# Fitting a minibinder to a 4Fe-4S dicluster protein

A leucine on a helix, with loops to either side, sits at the heart of this site on a 4Fe-4S dicluster domain-containing protein from Bacillaceae. A 65-residue minibinder meets the site with its first and third helices.

Target sequence: MTSQWMFYIDLNKCINCKSCEMACNEYNALNGVYRRKVISYDTELSETNVHLSISCNHCRNPVCVLICPENNFQKRQDGIVIHNSTNCKSCKRCMKACPFHALKLNPKTNRADKCNFCVERIDKGLKPVCIENCLTGALSMIKVNTNNIKSYTLNNLNIPIVKYTNPSIFIFEKQKGQIFLREGCNPI

Starting binder: DDDDAFDFAYRLAERIRAAVKRNRRDKARRLLRRFTVIIRRNARDKRFRHFFEVLPVLRPKLRRQ

The two are predicted to dock like this:
Amino acid sequence: MTSQWMFYIDLNKCINCKSCEMACNEYNALNGVYRRKVISYDTELSETNVHLSISCNHCRNPVCVLICPENNFQKRQDGIVIHNSTNCKSCKRCMKACPFHALKLNPKTNRADKCNFCVERIDKGLKPVCIENCLTGALSMIKVNTNNIKSYTLNNLNIPIVKYTNPSIFIFEKQKGQIFLREGCNPI
Amino acid sequence: DDDDAFDFAYRLAERIRAAVKRNRRDKARRLLRRFTVIIRRNARDKRFRHFFEVLPVLRPKLRRQ
Repeated sequence: MTSQWMFYIDLNKCINCKSCEMACNEYNALNGVYRRKVISYDTELSETNVHLSISCNHCRNPVCVLICPENNFQKRQDGIVIHNSTNCKSCKRCMKACPFHALKLNPKTNRADKCNFCVERIDKGLKPVCIENCLTGALSMIKVNTNNIKSYTLNNLNIPIVKYTNPSIFIFEKQKGQIFLREGCNPI
Repeated sequence: DDDDAFDFAYRLAERIRAAVKRNRRDKARRLLRRFTVIIRRNARDKRFRHFFEVLPVLRPKLRRQ
């Protein structure tokens, strides 16, 4: 049996308040590193920016699992990709290989760090803290059966998100149009 | 078709890791040869660049006698 937890992101509701970033950092005792960041894009549809709260996408084909020489990554049956940093040698291979740059060096531990979907909360039937603290409901989650899959990375806007790792993210938008990165912004 | 090639390479890498874990050295070596051919065919595709870094992770465990 295979299932996949996915973040669900409604672009029409995010107001760039960054409560999700702060909640994640506080709960996970992060300092000088972020697991979740809100990224802003210019659109042709409105005068206001579109905001996307993004973290590790818990890919169905996670390159991080393959590249780690210490085998510190595991993809669970519910789709959550876990990093156990205990034996991390700080080689940075996973950081270089992740197309979303979701893995960062934690300056306190000198070890790789990434979102774990708040797995200990998930296992208790609770929501990730980023979702629980999202003021507008823009950030939520769904669990899908991967037997019916083709891609749950659905994006009707031209948000430049890498697809070849099969990221487990659903992006919803009400209005369709082109999204252009601001000069100096990196694609996801 | 491009997505199919990456998925196929990823599945091969998983099968190699499983064969190594089960101490199935001949199977792992056959799969590693196939994996090497596929990643070399796609050497110019940036999606595949990190698969070349996977080879050293897998290969030393297969050469130990």

All structures and outcomes here reflect how a predictive model sees the interface, and none comes from the bench. Each candidate is made from the incumbent, the best design so far, and compared with it. Mutations always refer to the binder.

## Helix 1 and the target's loops

The binder's Phe6 rests against target Tyr164, and its Arg11 hydrogen-bonds to target Asn61. What happens with F6M and R11F?

Result: predicted binding is weaker, and the starting design stays. The model cannot place this candidate reliably, so its contacts offer no explanation, and either mutation could be responsible.

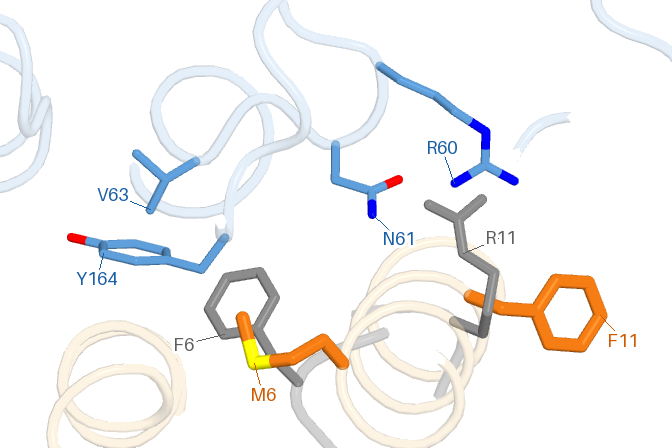
F6M and R11F near target Arg60, Asn61, Val63 and Tyr164, with old side chains gray, new ones orange and target residues blue. Throughout, dashed lines are the polar contacts of just the one model drawn; the text counts only contacts that most of the models share.

Neither Asp3 in the binder's helix 1 nor Pro60 in its helix 3 keeps steady contact with the target. Can D3N and P60E make a difference?

Result: a predicted gain, and both mutations are carried forward. Asn3 lies against target Tyr164, while Glu60 makes no lasting contact. Binder Phe6 also reaches target Thr165, and binder Lys61 bonds to the backbone of target Pro69. A neutral amide may suit the tyrosine better than a charge, and removing proline may steady helix 3, but the two effects cannot be separated.

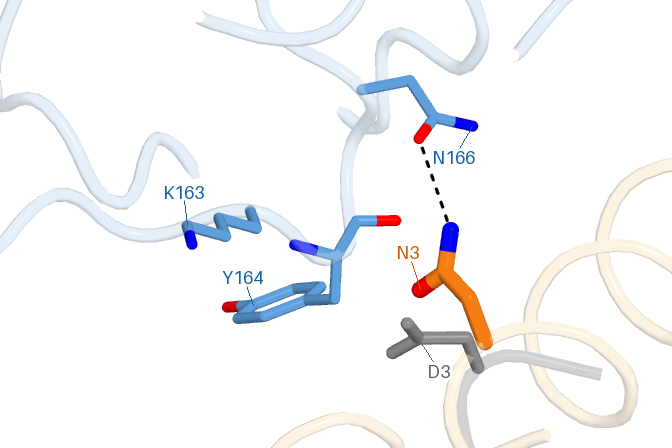
D3N beside target Lys163, Tyr164 and Asn166.

In the incumbent, binder Asp7 hydrogen-bonds to target Asn61 and Asn166, while binder Lys61 bonds to Asn71 and the Pro69 backbone. How do D7E and K61L fare?

Result: predicted affinity rises, making this the new incumbent. Glu7 keeps only the Asn166 bond, and Leu61 has no steady partner. The contacts do not explain the gain, though it shows that a design can shed hydrogen bonds and still improve.

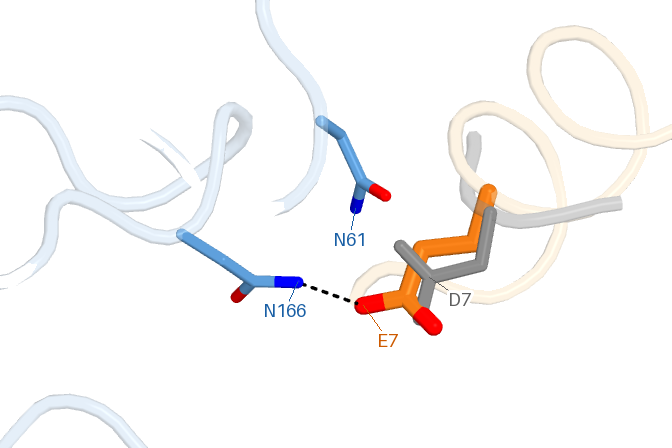
D7E with target Asn61 and Asn166.

## Around Asn71 and Asn166

Binder Arg17, in helix 1, hydrogen-bonds to target Asn71, and binder Arg64, near the end of helix 3, only grazes Pro69. What follows from R17V and R64Y?

Result: a large predicted loss, with no trustworthy placement of the binder. Valine is short and has no side-chain hydrogen-bond donor, so losing the Asn71 link is a plausible cause, although Tyr64 may contribute.

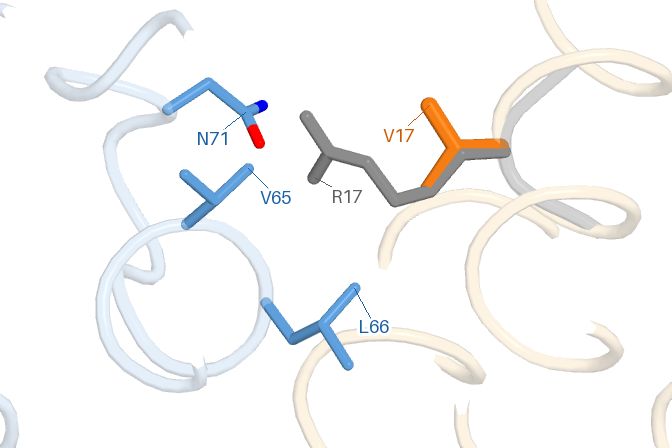
R17V, laid onto the earlier design's pose, near target Val65, Leu66 and Asn71.

The next candidate carries F6L, where the binder's ring touches target Tyr164 and Thr165, and R17H, at the residue bonded to Asn71. How do leucine and histidine compare?

Result: predicted binding is much weaker, and the binder's position is again uncertain. Histidine can form hydrogen bonds but may lack arginine's reach. Its effect is entangled with the loss of the Phe6 ring.

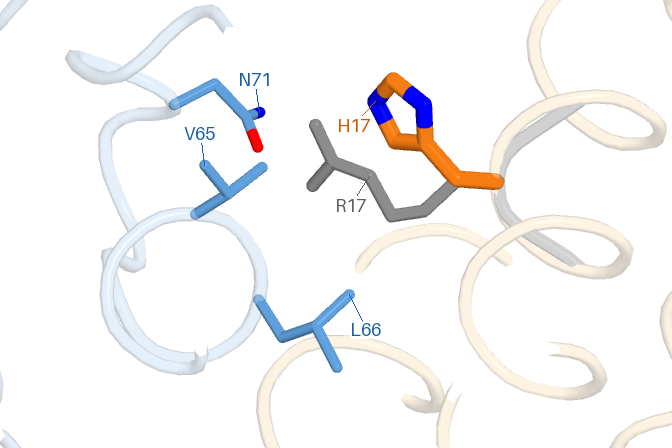
R17H, superimposed on the earlier design's pose, with target Val65, Leu66 and Asn71.

Binder Glu7 bonds to target Asn166, while binder Leu61 has no regular contact. What do E7H and L61I do?

Result: the candidate badly underperforms in silico. His7 keeps the Asn166 bond and leans on target Asn61, Ile61 brushes Pro69, and binder Arg17 gains contacts with Leu66 and Cys68. However, binder Asn3 loses both its packing and its backbone bond with Tyr164, and binder Glu53 leaves Ile67. The two helices may be seated less well, though neither mutation can be singled out.

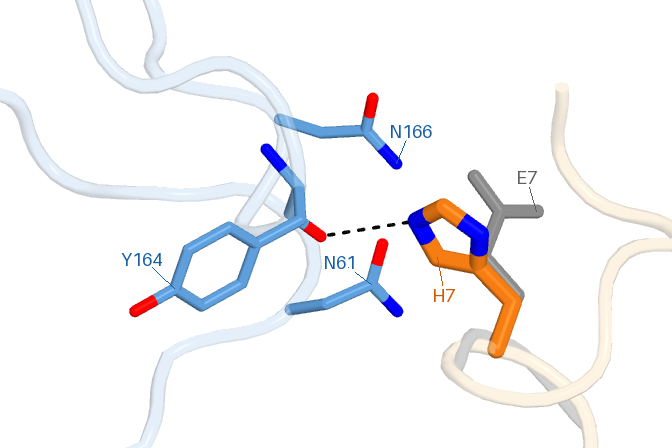
E7H among target Asn61, Tyr164 and Asn166.

Binder Arg11 hydrogen-bonds to target Asn61. What does R11K, which keeps the positive charge, do alone?

Result: the mutation is predicted to be harmless, with no real gain, and the incumbent stays. Lys11 has no steady target contact, so this hydrogen bond appears dispensable. Losing it is therefore unlikely to be the whole reason that F6M with R11F fared poorly.

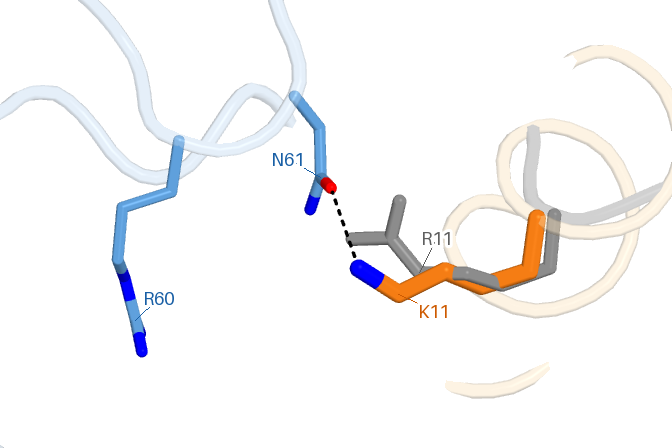
R11K near target Arg60 and Asn61.

## The surface around Leu66

In helix 3, binder His50 lies against target Lys96 and Ala97 and bonds to the Lys96 backbone, while binder Val57 rests on Pro69. How does the site respond to H50F and V57W?

Result: predicted affinity falls sharply. Phe50 touches target Val63, Leu66, Ile67 and Ala97, and Trp57 stays on Pro69. Yet binder Val54 loses Leu66, Glu53 loses Ile67, and Asn3 loses its bond to the Tyr164 backbone. One or both bulky rings may be propping the binder away from the surface.

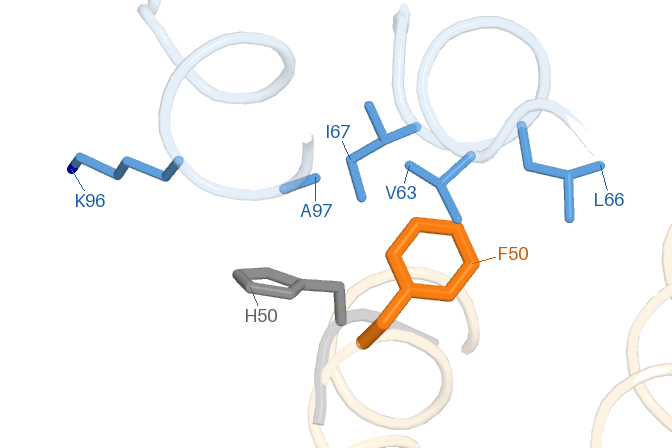
H50F amid target Val63, Leu66, Ile67, Lys96 and Ala97.

Binder Arg17 still bonds to target Asn71, close to the hydrophobic Leu66. What is the effect of R17L by itself?

Result: it is predicted to be very harmful, and the model finds no dependable arrangement. With only one mutation, the loss belongs to position 17. Arginine's long, hydrogen-bonding side chain seems to be needed, which also fits the valine and histidine candidates.

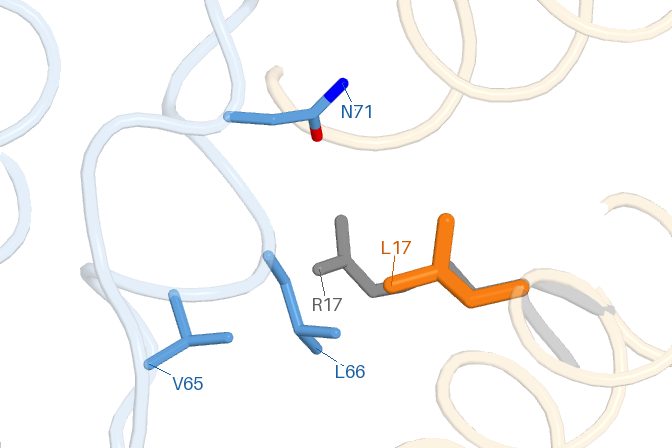
R17L, placed on the earlier design's pose, beside target Val65, Leu66 and Asn71.

Binder His50 retains its contacts with target Lys96 and Ala97, including the backbone bond. How does H50V fare alone?

Result: predicted binding is stronger, and Val50 joins the incumbent. It nestles against target Val63 and Ala97. Binder Glu53 leaves Ile67, but Arg17 now lies along Leu66 and bonds to the backbones of Leu66 and Cys68. A compact hydrophobic side chain probably fits this nonpolar patch better than a ring. The Arg17 contacts are no guarantee in themselves, since they also appeared with E7H and L61I.

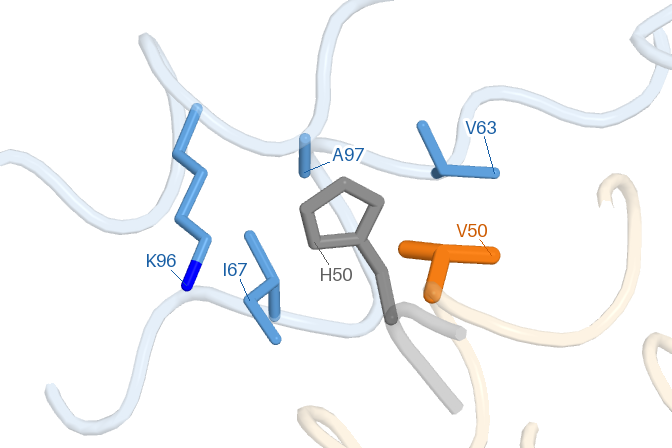
H50V with target Val63, Ile67, Lys96 and Ala97.

Binder Tyr10, in helix 1, covers target Asn61, Pro62 and Leu66 and bonds to the Pro62 backbone, while Val57 sits on Pro69. What comes of Y10M with V57M?

Result: a steep predicted loss. Met10 touches the same residues but cannot make tyrosine's hydrogen bond. Met57 spreads over Ile67 and Pro69, binder Glu7 meets Asn61, and Val50 loses Ala97. The missing hydroxyl, crowding at position 57, or both could be responsible.

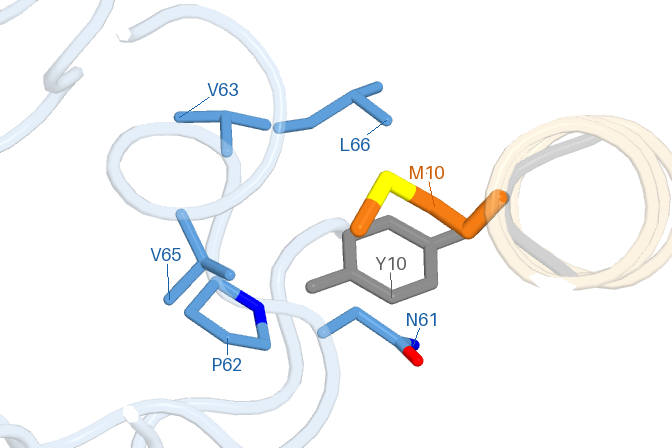
Y10M against target Asn61, Pro62, Val63, Val65 and Leu66.

Another candidate pairs Y10M with R17F. Together, the original side chains bond to target Asn71 and the backbones of Pro62, Leu66 and Cys68, and both touch Leu66. How do nonpolar replacements behave?

Result: predicted binding is far weaker, and the binder docks differently. Met10 now meets target Val162, Lys163 and Tyr164, while Phe17 meets Val63, Leu66 and Tyr164. The lost hydrogen bonds probably helped fix the orientation, something less directional hydrophobic contacts do poorly.

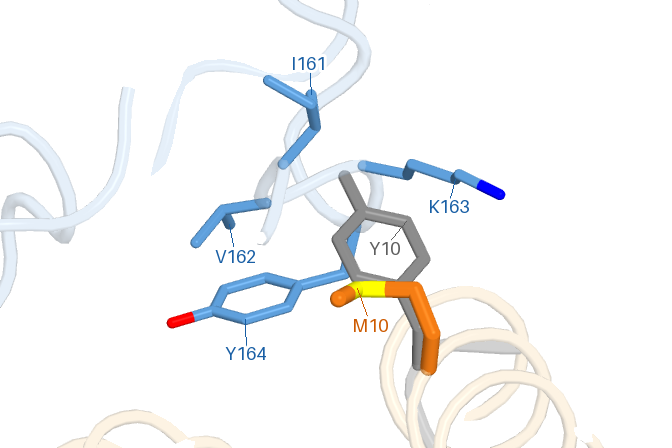
Y10M, with the old binder laid onto the new pose, near target Ile161, Val162, Lys163 and Tyr164.

## The rim: Lys96, Glu70, Tyr164 and Pro69

Along helix 3, binder Glu53 now forms a salt bridge with target Lys96. Binder Arg64 forms another with Glu70 and bonds to the Pro69 backbone. What happens with E53F and R64M?

Result: predicted affinity falls. Phe53 only skims Ile67, and Met64 finds no stable partner. Two complementary charge pairs give way to very little packing, which likely explains the loss, though each mutation's share is unknown.

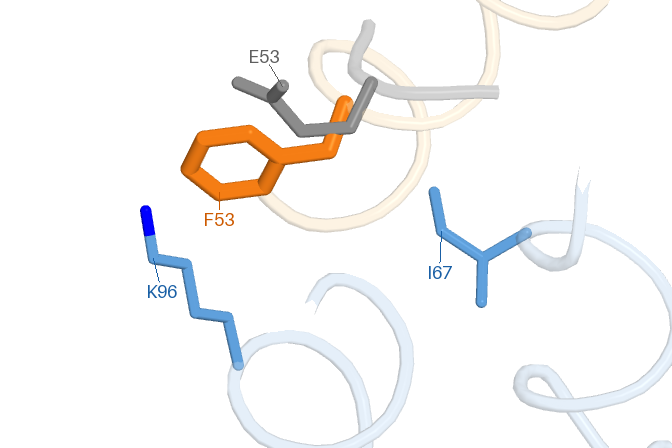
E53F near target Ile67 and Lys96.

Binder Asn3 lies against target Tyr164 and bonds to its backbone, and Glu53 pairs with Lys96. Do N3F and E53D shift the balance?

Result: predicted binding is about the same, so the incumbent remains. Asp53 preserves the salt bridge, suggesting that charge matters more than length there. Phe3 makes no steady contact, binder Glu7 loses Asn166, and binder Phe51 loses Leu66. Those contacts seem expendable here, unless Asp53 compensates for them.

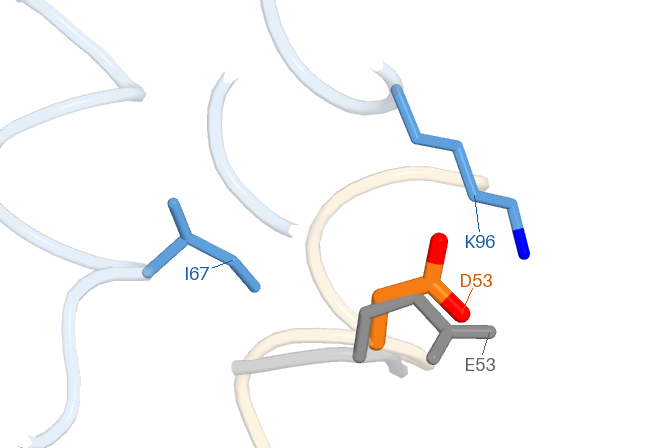
E53D beside target Ile67 and Lys96.

Next, N3S replaces the binder residue that holds target Tyr164, and R64F replaces the one bonded to Glu70 and Pro69. How does this pair compare?

Result: the candidate underperforms in silico. Neither new side chain keeps a target contact, and Glu7 loses Asn166. Because similar helix 1 losses were tolerated with N3F and E53D, removing Arg64 is the likelier cause, although it is not tested alone.

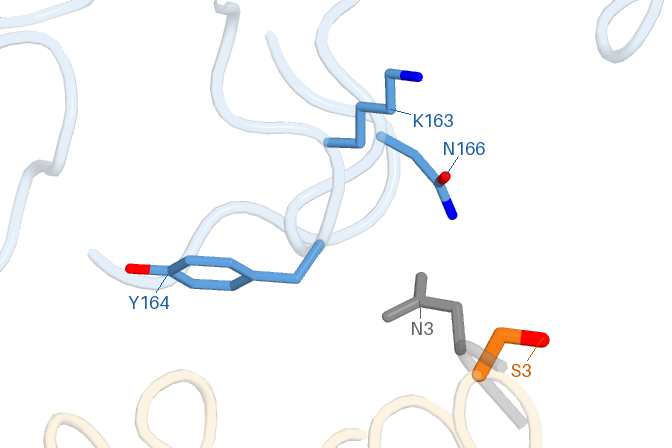
N3S near target Lys163, Tyr164 and Asn166.

Binder Phe6 sits against target Tyr164, and binder Val57 against Pro69. What do the hydrophobic swaps F6L and V57M bring?

Result: a large predicted loss. Leu6 still touches Tyr164, and Met57 covers Ile67 and Pro69. Binder Val50 gains Ile67, but Phe51 loses Leu66, and Arg17 trades its backbone bonds with Leu66 and Cys68 for one with Val65. A longer residue at position 57 may displace the binder, as the other methionine and tryptophan candidates suggest, but Leu6 could also be at fault.

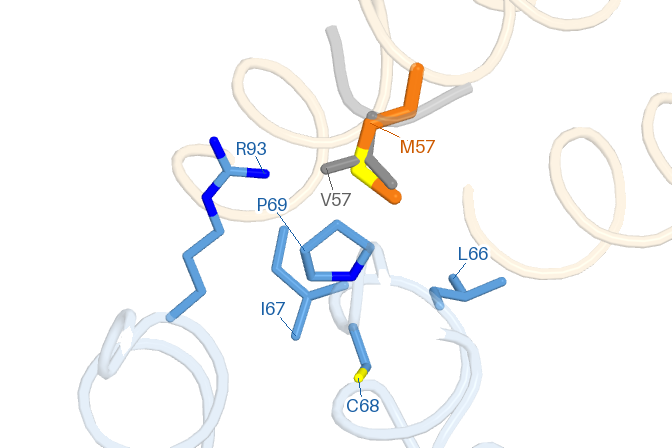
V57M among target Leu66, Ile67, Cys68, Pro69 and Arg93.

## What this target wants from a binder

The best design is the H50V candidate, which also carries D3N, P60E, D7E and K61L. It far outperforms the starting binder in silico, and its interface is modelled with confidence.

Final binder: DDNDAFEFAYRLAERIRAAVKRNRRDKARRLLRRFTVIIRRNARDKRFRVFFEVLPVLRELLRRQ

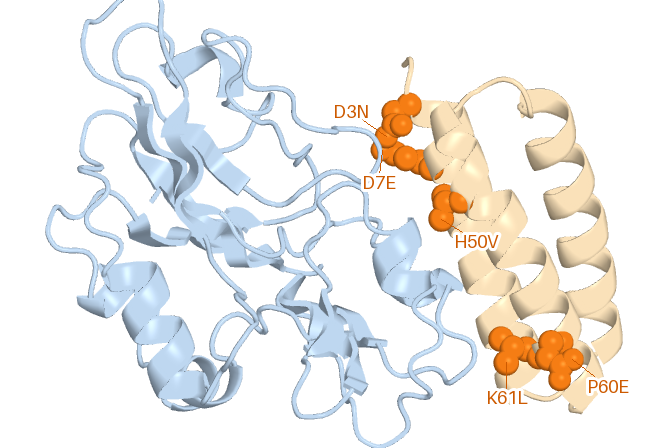
The whole final complex, with the target pale blue, the binder pale orange and side chains that differ from the start as orange spheres.

The predictions favor surrounding target Leu66 with binder Tyr10, Ala13, Arg17, Phe51 and Val54. The clearest preferences, each isolated by a single mutation, are for arginine at position 17, bonding to Asn71 and nearby backbone, and for a compact valine at position 50, against Val63 and Ala97.

Paired mutations give more tentative support to tyrosine at position 10 for the Pro62 backbone, phenylalanine at 6 against Tyr164, and a small hydrophobic residue at 57 on Pro69. At the rim, the predictions favor an acid at 53 facing Lys96 and arginine at 64 facing Glu70. Binder Asn3 and Arg47 also touch Tyr164, and Glu7 bonds to Asn166, though positions 3 and 11 tolerate some change.

The predictions argue against replacing Arg17, adding bulk along helix 3 at positions 50 and 57, and trading the rim's salt bridges for hydrophobic side chains. Extra contacts at one position are a poor guide when they come at the expense of its neighbors.